# A helical minibinder against a Maribacter immunity protein

A tryptophan on a helix marks this site on the contact-dependent growth inhibition system immunity protein from Maribacter. Nearby lie a loop carrying glutamate, serine and valine, and strands bearing lysine and arginine.

Target sequence, possibly one domain of the protein: MKKSIGTYQLGEIIIIHPKKGTESVAVLAEPIYQLNIKESPSKIGSIIRRCIEAYIDGDERYDKEKWKKVNDPLVKLTGLKNSNEFFKNVLNPQVVLINGVIHFCPRENHGIKKGFKKTDYPNIELDYSNATDEDLGNALLKALELSSIK

Starting binder, 82 residues: NDDDEEIDERMIDLLKALMQYATSDRDRKRLRRYRRDVKKKNISAKRALDDRNFLRFLKRVSESNDDIQEKIAALLRIAAKS

Here is the predicted structure of the unmutated complex.
Amino acid sequence: MKKSIGTYQLGEIIIIHPKKGTESVAVLAEPIYQLNIKESPSKIGSIIRRCIEAYIDGDERYDKEKWKKVNDPLVKLTGLKNSNEFFKNVLNPQVVLINGVIHFCPRENHGIKKGFKKTDYPNIELDYSNATDEDLGNALLKALELSSIK
Amino acid sequence: NDDDEEIDERMIDLLKALMQYATSDRDRKRLRRYRRDVKKKNISAKRALDDRNFLRFLKRVSESNDDIQEKIAALLRIAAKS
């Protein structure tokens, strides 16, 4: 079983949101949480767990208009000009739960055209059933630290 | 236009990468047919991405690989804007 969430850092804020399945791939779902980077790891971890548990399987059809607007909530939350401005300026580690193991994967932001690439750093992996909220929060903070904007 | 050429190139690369994850000869043959058709300009990537059966096929073949799923999402977003 696989569940994924969105996680970003933009400046001093952390953004975490659940995802939902569509007819093609998983997309952003609400609610979208905004935290300060100085927030306690335990609070960050509780939000990670909440977003993992909110994952909804589904096959909803996303037409062209829905795809155009899919990331608008992130733009609205941050007050940036558009989604390109958001994505060129974030750290975006990949966070996915696969068969009881949650993976935090650091990534390099190579800009809008090239996108995000995995680093040479190993994933941070935790046994989800035994991980505390503090463990989850610390794992995300470490993955953010290892992520970069190129 | 230039955006259509980029979308086609990304689709061709995506379909090649997906062949590693296909679990049946039928799926591999379907991937090869789509890749050939986009390369020869028999169909554009944008038109292929409007086909619901193709999208469900991509979802099924890609579900074991998060990086490929992100590439599909990016391609869908780029195609929707052009």

All structures and effects described here are computed, and none has been measured in an experiment. Substitutions are always in the binder, and each mutant is made from and compared with the best design so far, initially the starting binder.

## The tryptophan and its surroundings

Mutant 1 combines E70Q and L76I. Binder E70 hydrogen-bonds to target Q94 and forms a salt bridge with R107, while binder L76 rests on the target's tryptophan, W67. The pair is expected to hurt binding, and the model cannot place the mutant reliably. Removing the charge opposite R107 may contribute.

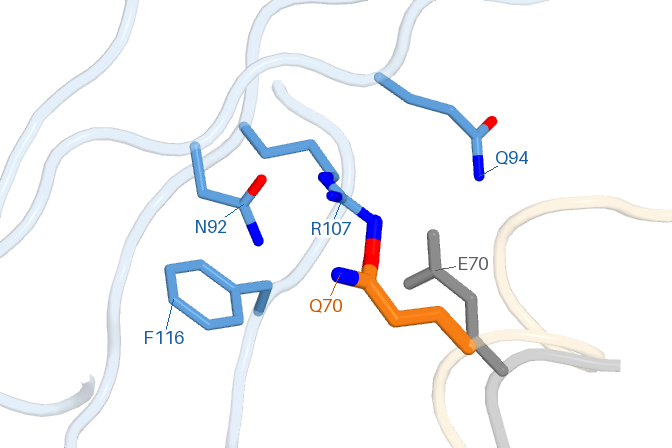
E70Q near target Q94 and R107, with the old side chain gray, the new one orange and target residues blue, as in all close-ups. These views use one predicted model apiece and draw its polar contacts as dashes; the text counts only contacts that most of the models share.

Mutant 2 carries E6M, K59R and L76K. Binder E6 grazes target K113, and L76 lies on target W67. Binder K59 lies against target S24 and hydrogen-bonds to the backbone of T22 and G58. This mutant comes out behind in the prediction, with no dependable pose. Arginine's broader tip may fit those backbone groups poorly.

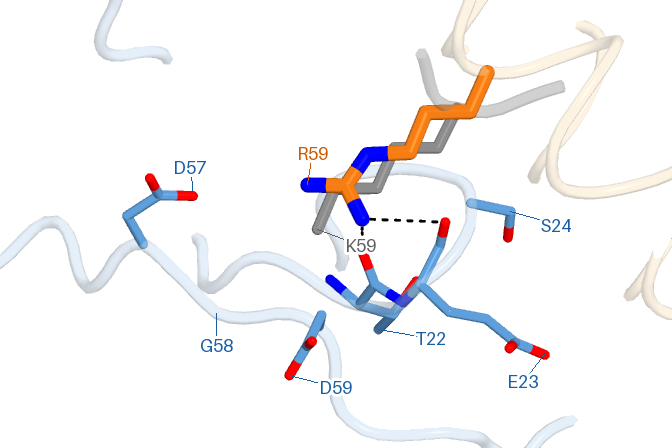
K59R beside target T22, S24 and G58.

In mutant 3, R10Y and K59F replace side chains that bond to the target's backbone, the first at K113 and the second at T22 and G58. The change is predicted to diminish binding and leaves the placement uncertain. Phenylalanine cannot donate lysine's hydrogen bonds, which is one plausible cost.

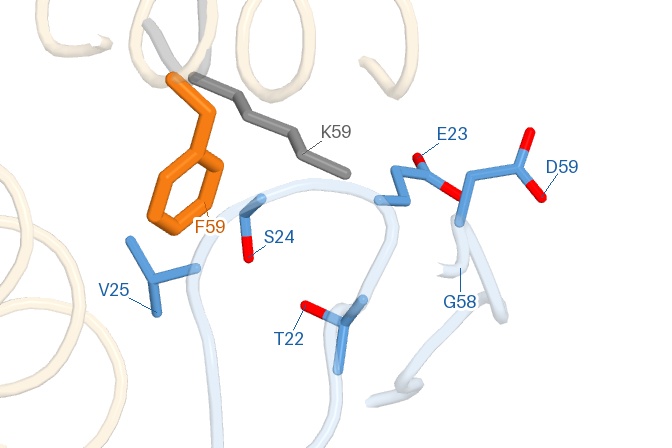
K59F, laid onto the earlier design's pose, near target T22, S24 and G58.

## The charged edges

Mutant 4 brings together R52Y, D66Y and R77E. Binder R52 pairs with target E23 but also lies against the like-charged R61. Binder D66 pairs with target K2 and touches V96, and binder R77 covers target W67 and V70. Predicted binding is about unchanged, so the starting design stays.

Binder Y52 now lies against target E23 and R61, and Y66 spreads over target K2, Q94, V96 and I98. Binder E77 touches target V70 and hydrogen-bonds to N71 and S83. These gains may offset the lost salt bridges and the hydrogen bonds given up by binder Q69 and E70.

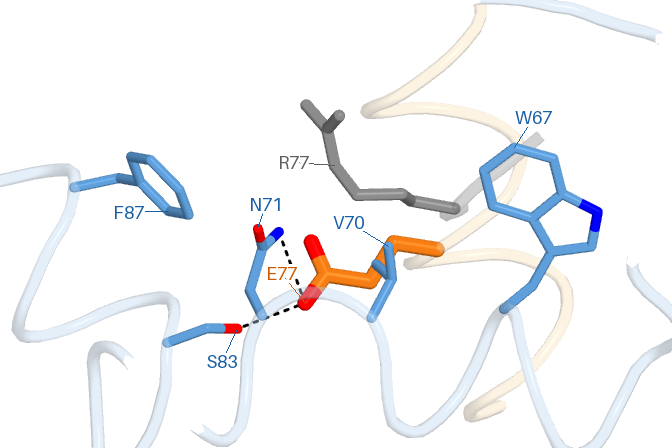
R77E among target W67, V70, N71 and S83.

Mutant 5 has R10K, D66V and L76V, at positions touching target K113, K2 and V96, and W67, respectively. It falls far behind in the prediction and has no trustworthy pose. Valine at 66 offers neither aspartate's charge nor tyrosine's broad surface, though any of the substitutions could be responsible.

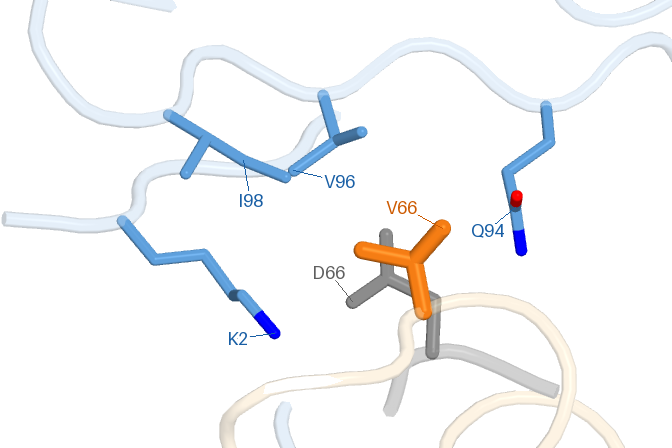
D66V near target K2, Q94 and V96.

Mutant 6 pairs D67E with L76E. Binder D67 forms a salt bridge with target K118, and L76 meets target W67. Together they are expected to hurt binding severely, and the placement is unresolved. A carboxylate against the tryptophan may be costly, since it would have to shed water.

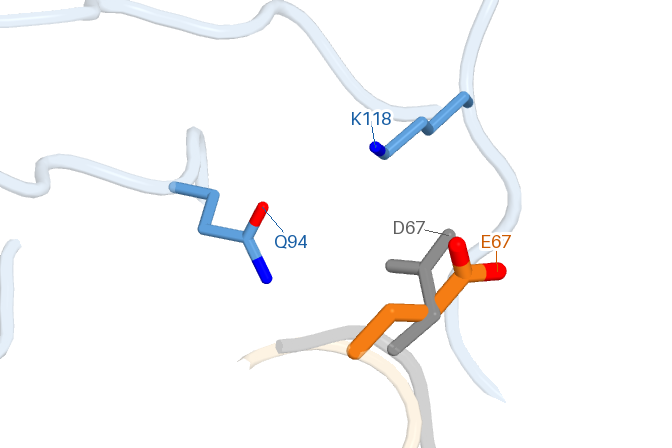
D67E, laid onto the earlier design's pose, near target Q94 and K118.

Mutant 7 introduces R10A and K81N, where the original side chains hydrogen-bond to the target's K113 backbone and S83, respectively. The prediction is essentially level, and neither is kept. Binder A10 makes no lasting contact and N81 touches target K68. Elsewhere, binder D67 and E70 gain salt bridges to target R107 and K19, while some other contacts lapse. The bond from binder R10 therefore seems dispensable.

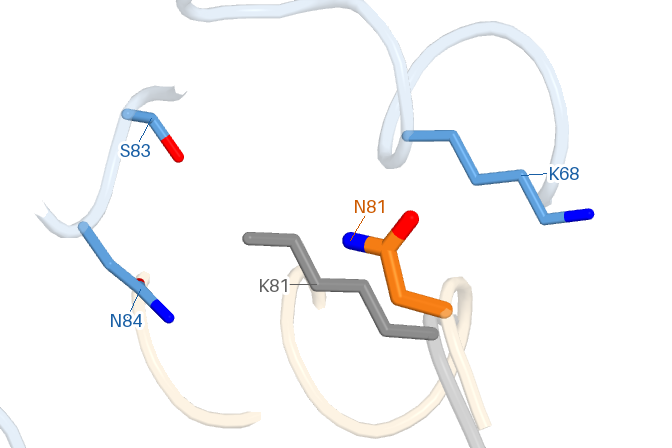
K81N beside target K68 and S83.

In mutant 8, E70K reverses the charge facing target R107, and I72V shortens a side chain lying on target V25. The result is predicted to diminish binding, with no settled pose. Repulsion from R107 and looser hydrophobic packing are both possible causes.

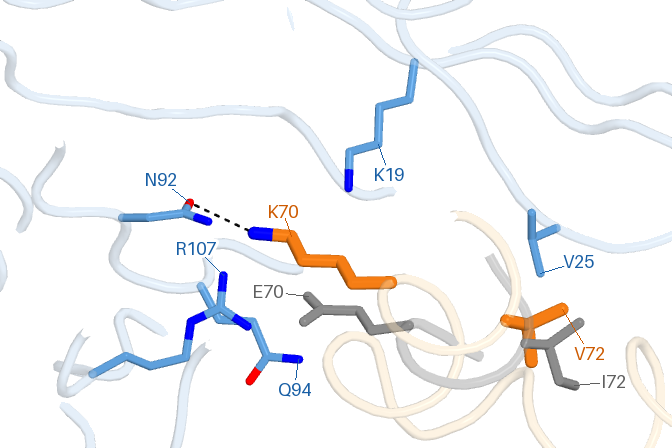
E70K and I72V with target K19, V25, Q94 and R107.

## The target's helix and neighbouring loops

Mutant 9 combines R52K, opposite target E23 and R61, with A80Y, where alanine sits against target K64 and W67. It comes out behind in the prediction and cannot be positioned with confidence. Tyrosine may be too large for the alanine's place.

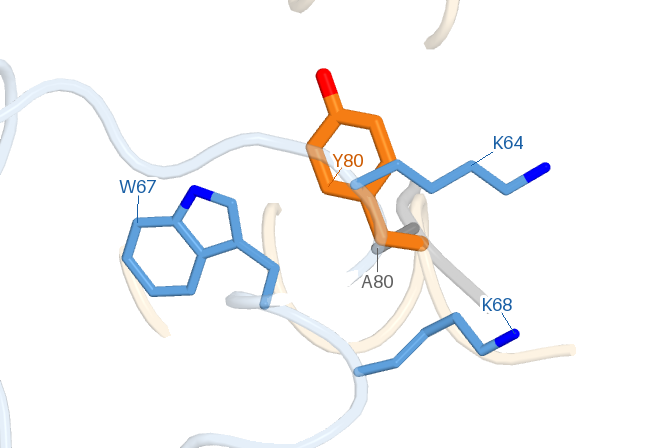
A80Y near target K64, W67 and K68.

Mutant 10 repeats R52K alongside Q69Y. Binder Q69 hydrogen-bonds to target K2 and lies on V25. This combination is expected to hurt, and its pose is unclear. The ring may crowd V25, but R52K, shared with the previous mutant, could also be at fault.

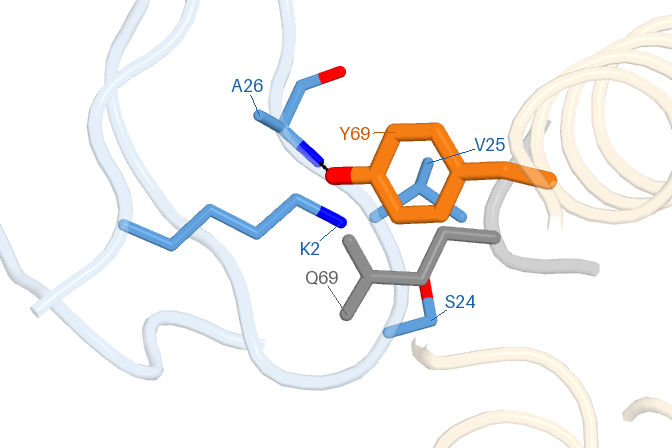
Q69Y among target K2, S24, V25 and A26.

Mutant 11 carries K59E, at the lysine bonded to the target's T22 and G58 backbone, and L76M, on target W67. Predicted binding diminishes, and no reliable arrangement emerges. Glutamate cannot donate to backbone carbonyls and would face an acidic region. With the arginine and phenylalanine mutants, this suggests a preference for lysine.

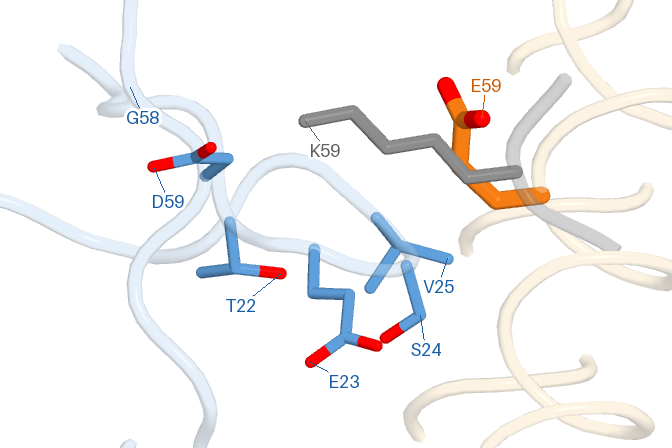
K59E near target T22, E23, G58 and D59.

In mutant 12, R10P removes the side chain reaching target K113, and A80I enlarges the one against target K64 and W67. The prediction puts it behind, without a credible pose. Proline may disturb the binder's first helix, and isoleucine, like tyrosine, may overfill position 80.

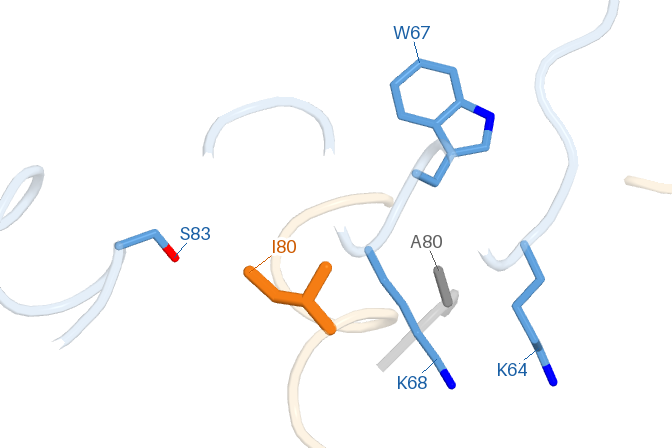
A80I, laid onto the earlier design's pose, near target K64, W67 and K68.

Mutant 13 has R52Y, Q69E and L76Y, whose original residues meet target E23 and R61, K2 and V25, and W67, respectively. The set is expected to hurt binding, and its placement is doubtful. R52Y appeared in the neutral mutant 4, so suspicion leans toward the other two, but no contacts explain the result.

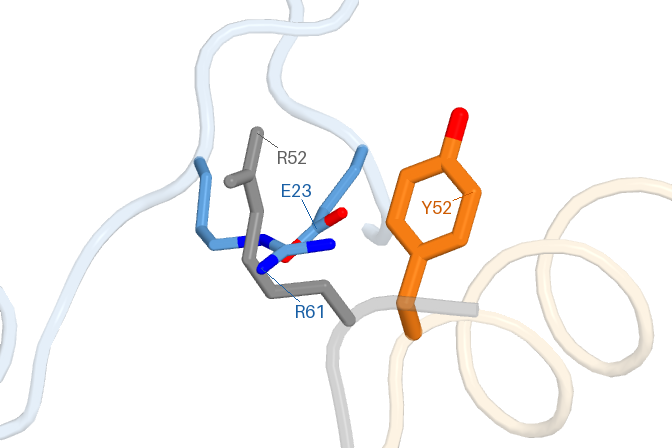
R52Y beside target E23 and R61.

## The strands and the surface around S24 and W67

Mutant 14 pairs R10E, facing target K113, with E70Y, facing target Q94 and R107. It is predicted to diminish binding and yields no firm pose. Glutamine, lysine and tyrosine at binder position 70 all remove the acid, consistent with a role for its salt bridge, although none is tested alone.

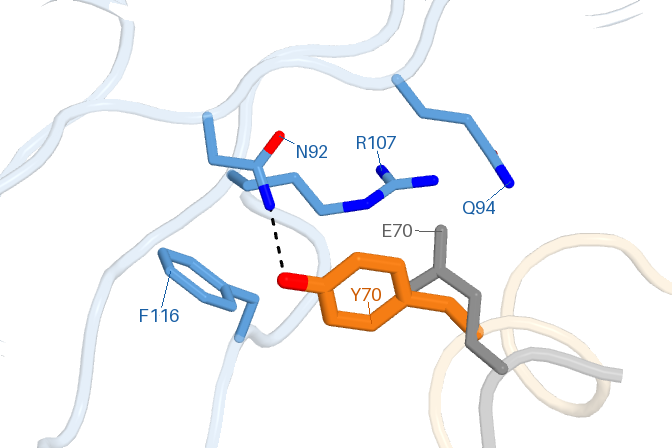
E70Y near target Q94, R107 and F116.

Mutant 15 combines N65Y, at a binder loop position with no persistent target contact, and L76V, on target W67. It comes out behind in the prediction, its position uncertain. Valine is shorter than leucine and less suited to a helix, so it may cover the tryptophan poorly.

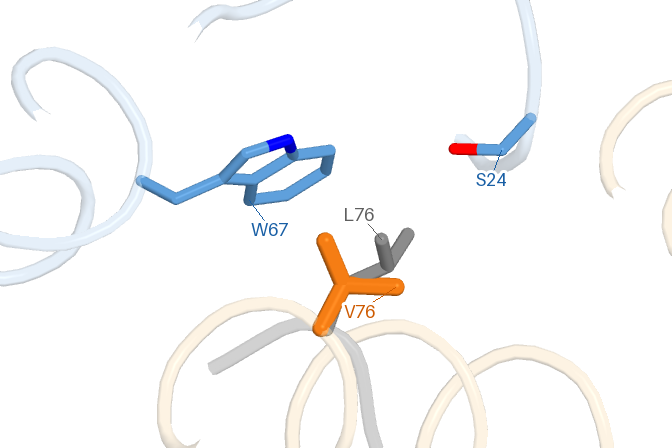
L76V near target S24 and W67.

Mutant 16 carries A48L, E63A and L76Q. Binder A48 has no regular target contact, E63 bonds through its backbone to target K2, and L76 lies on target W67. The combination is predicted to boost binding and becomes the best design so far.

Binder Q76 stays on target W67 and adds a hydrogen bond to S24. Binder A63 keeps the backbone bond, and L48 remains without a steady partner. The new bond is a plausible reason, but the other substitutions may act indirectly.

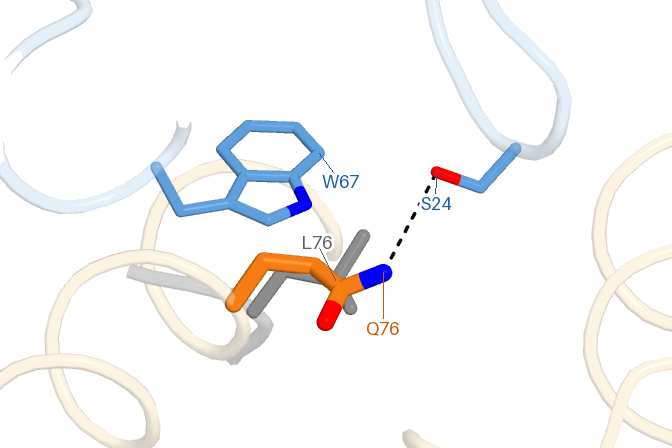
L76Q with target S24 and W67.

Mutant 17 introduces D66E and Q76F. Binder D66 pairs with target K2 and touches V96, while Q76 contacts target S24 and W67. These substitutions are expected to help, and both are carried forward.

Binder E66 forms salt bridges with target K2 and K19, hydrogen-bonds to S4 and touches Q94, probably thanks to its extra length. Binder F76 lies against target S24 and W67, so a hydrogen bond there seems unnecessary. Binder K59 gains a salt bridge with target D57, while A63 loses its backbone bond. The substitutions' separate shares are unknown.

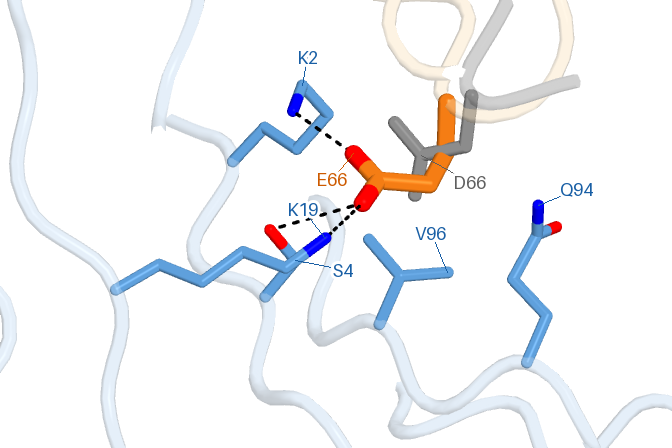
D66E among target K2, S4, K19, Q94 and V96.

Mutant 18 pairs L55A with K81N. Binder L55 now lies against target E23 and S24, and K81 hydrogen-bonds to target S83. The mutant comes out far ahead in the prediction, and both substitutions are kept.

The backbone of binder A55 hydrogen-bonds to target S24, and N81 touches target K68. Binder D50 and R56 gain salt bridges with target K64 and E23, although K59 loses one with target D59 and Q69 loses a bond to the target's A26 backbone. A smaller side chain may let the helix settle closer to the loop. K81N also appeared in the neutral mutant 7, which points toward L55A without isolating it.

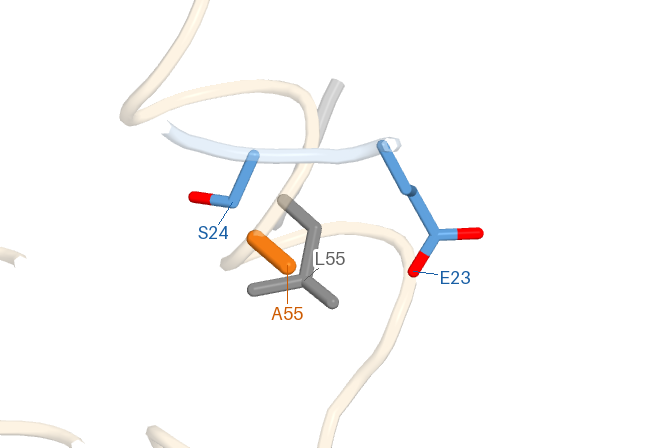
L55A beside target E23 and S24.

## The whole interface

Mutant 18 is the best design overall, with a confidently modelled interface and predicted binding far better than at the start. It carries A48L, L55A, E63A, D66E, L76F and K81N.

Final sequence: NDDDEEIDERMIDLLKALMQYATSDRDRKRLRRYRRDVKKKNISAKRLLDDRNFARFLKRVSASNEDIQEKIAALFRIAANS

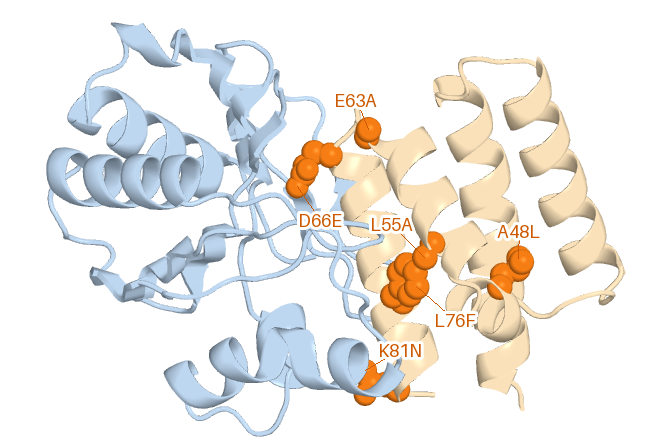
The final complex, with the target pale blue, the binder pale orange and side chains that differ from the start as orange spheres.

Because every mutant combines substitutions, preferences at single positions remain inferences. Around target W67, the predictions favor phenylalanine at binder position 76, flanked by small residues at 73 and 80. Glutamine at 76 also appears in an improved design. Against target V25, they favor keeping binder Q69 and I72.

Facing target K2, K19 and R107, the predictions favor glutamates at binder positions 66 and 70. Along the target loop from T22 to S24, they favor alanine at 55, arginine at 56 to pair with target E23, and lysine at 59 to reach the target's backbone and D57. Binder D50 adds an acid opposite target K64. The predictions argue against bulk at 80, a charged or beta-branched residue at 76, loss of the acid at 70, and replacement of the lysine at 59.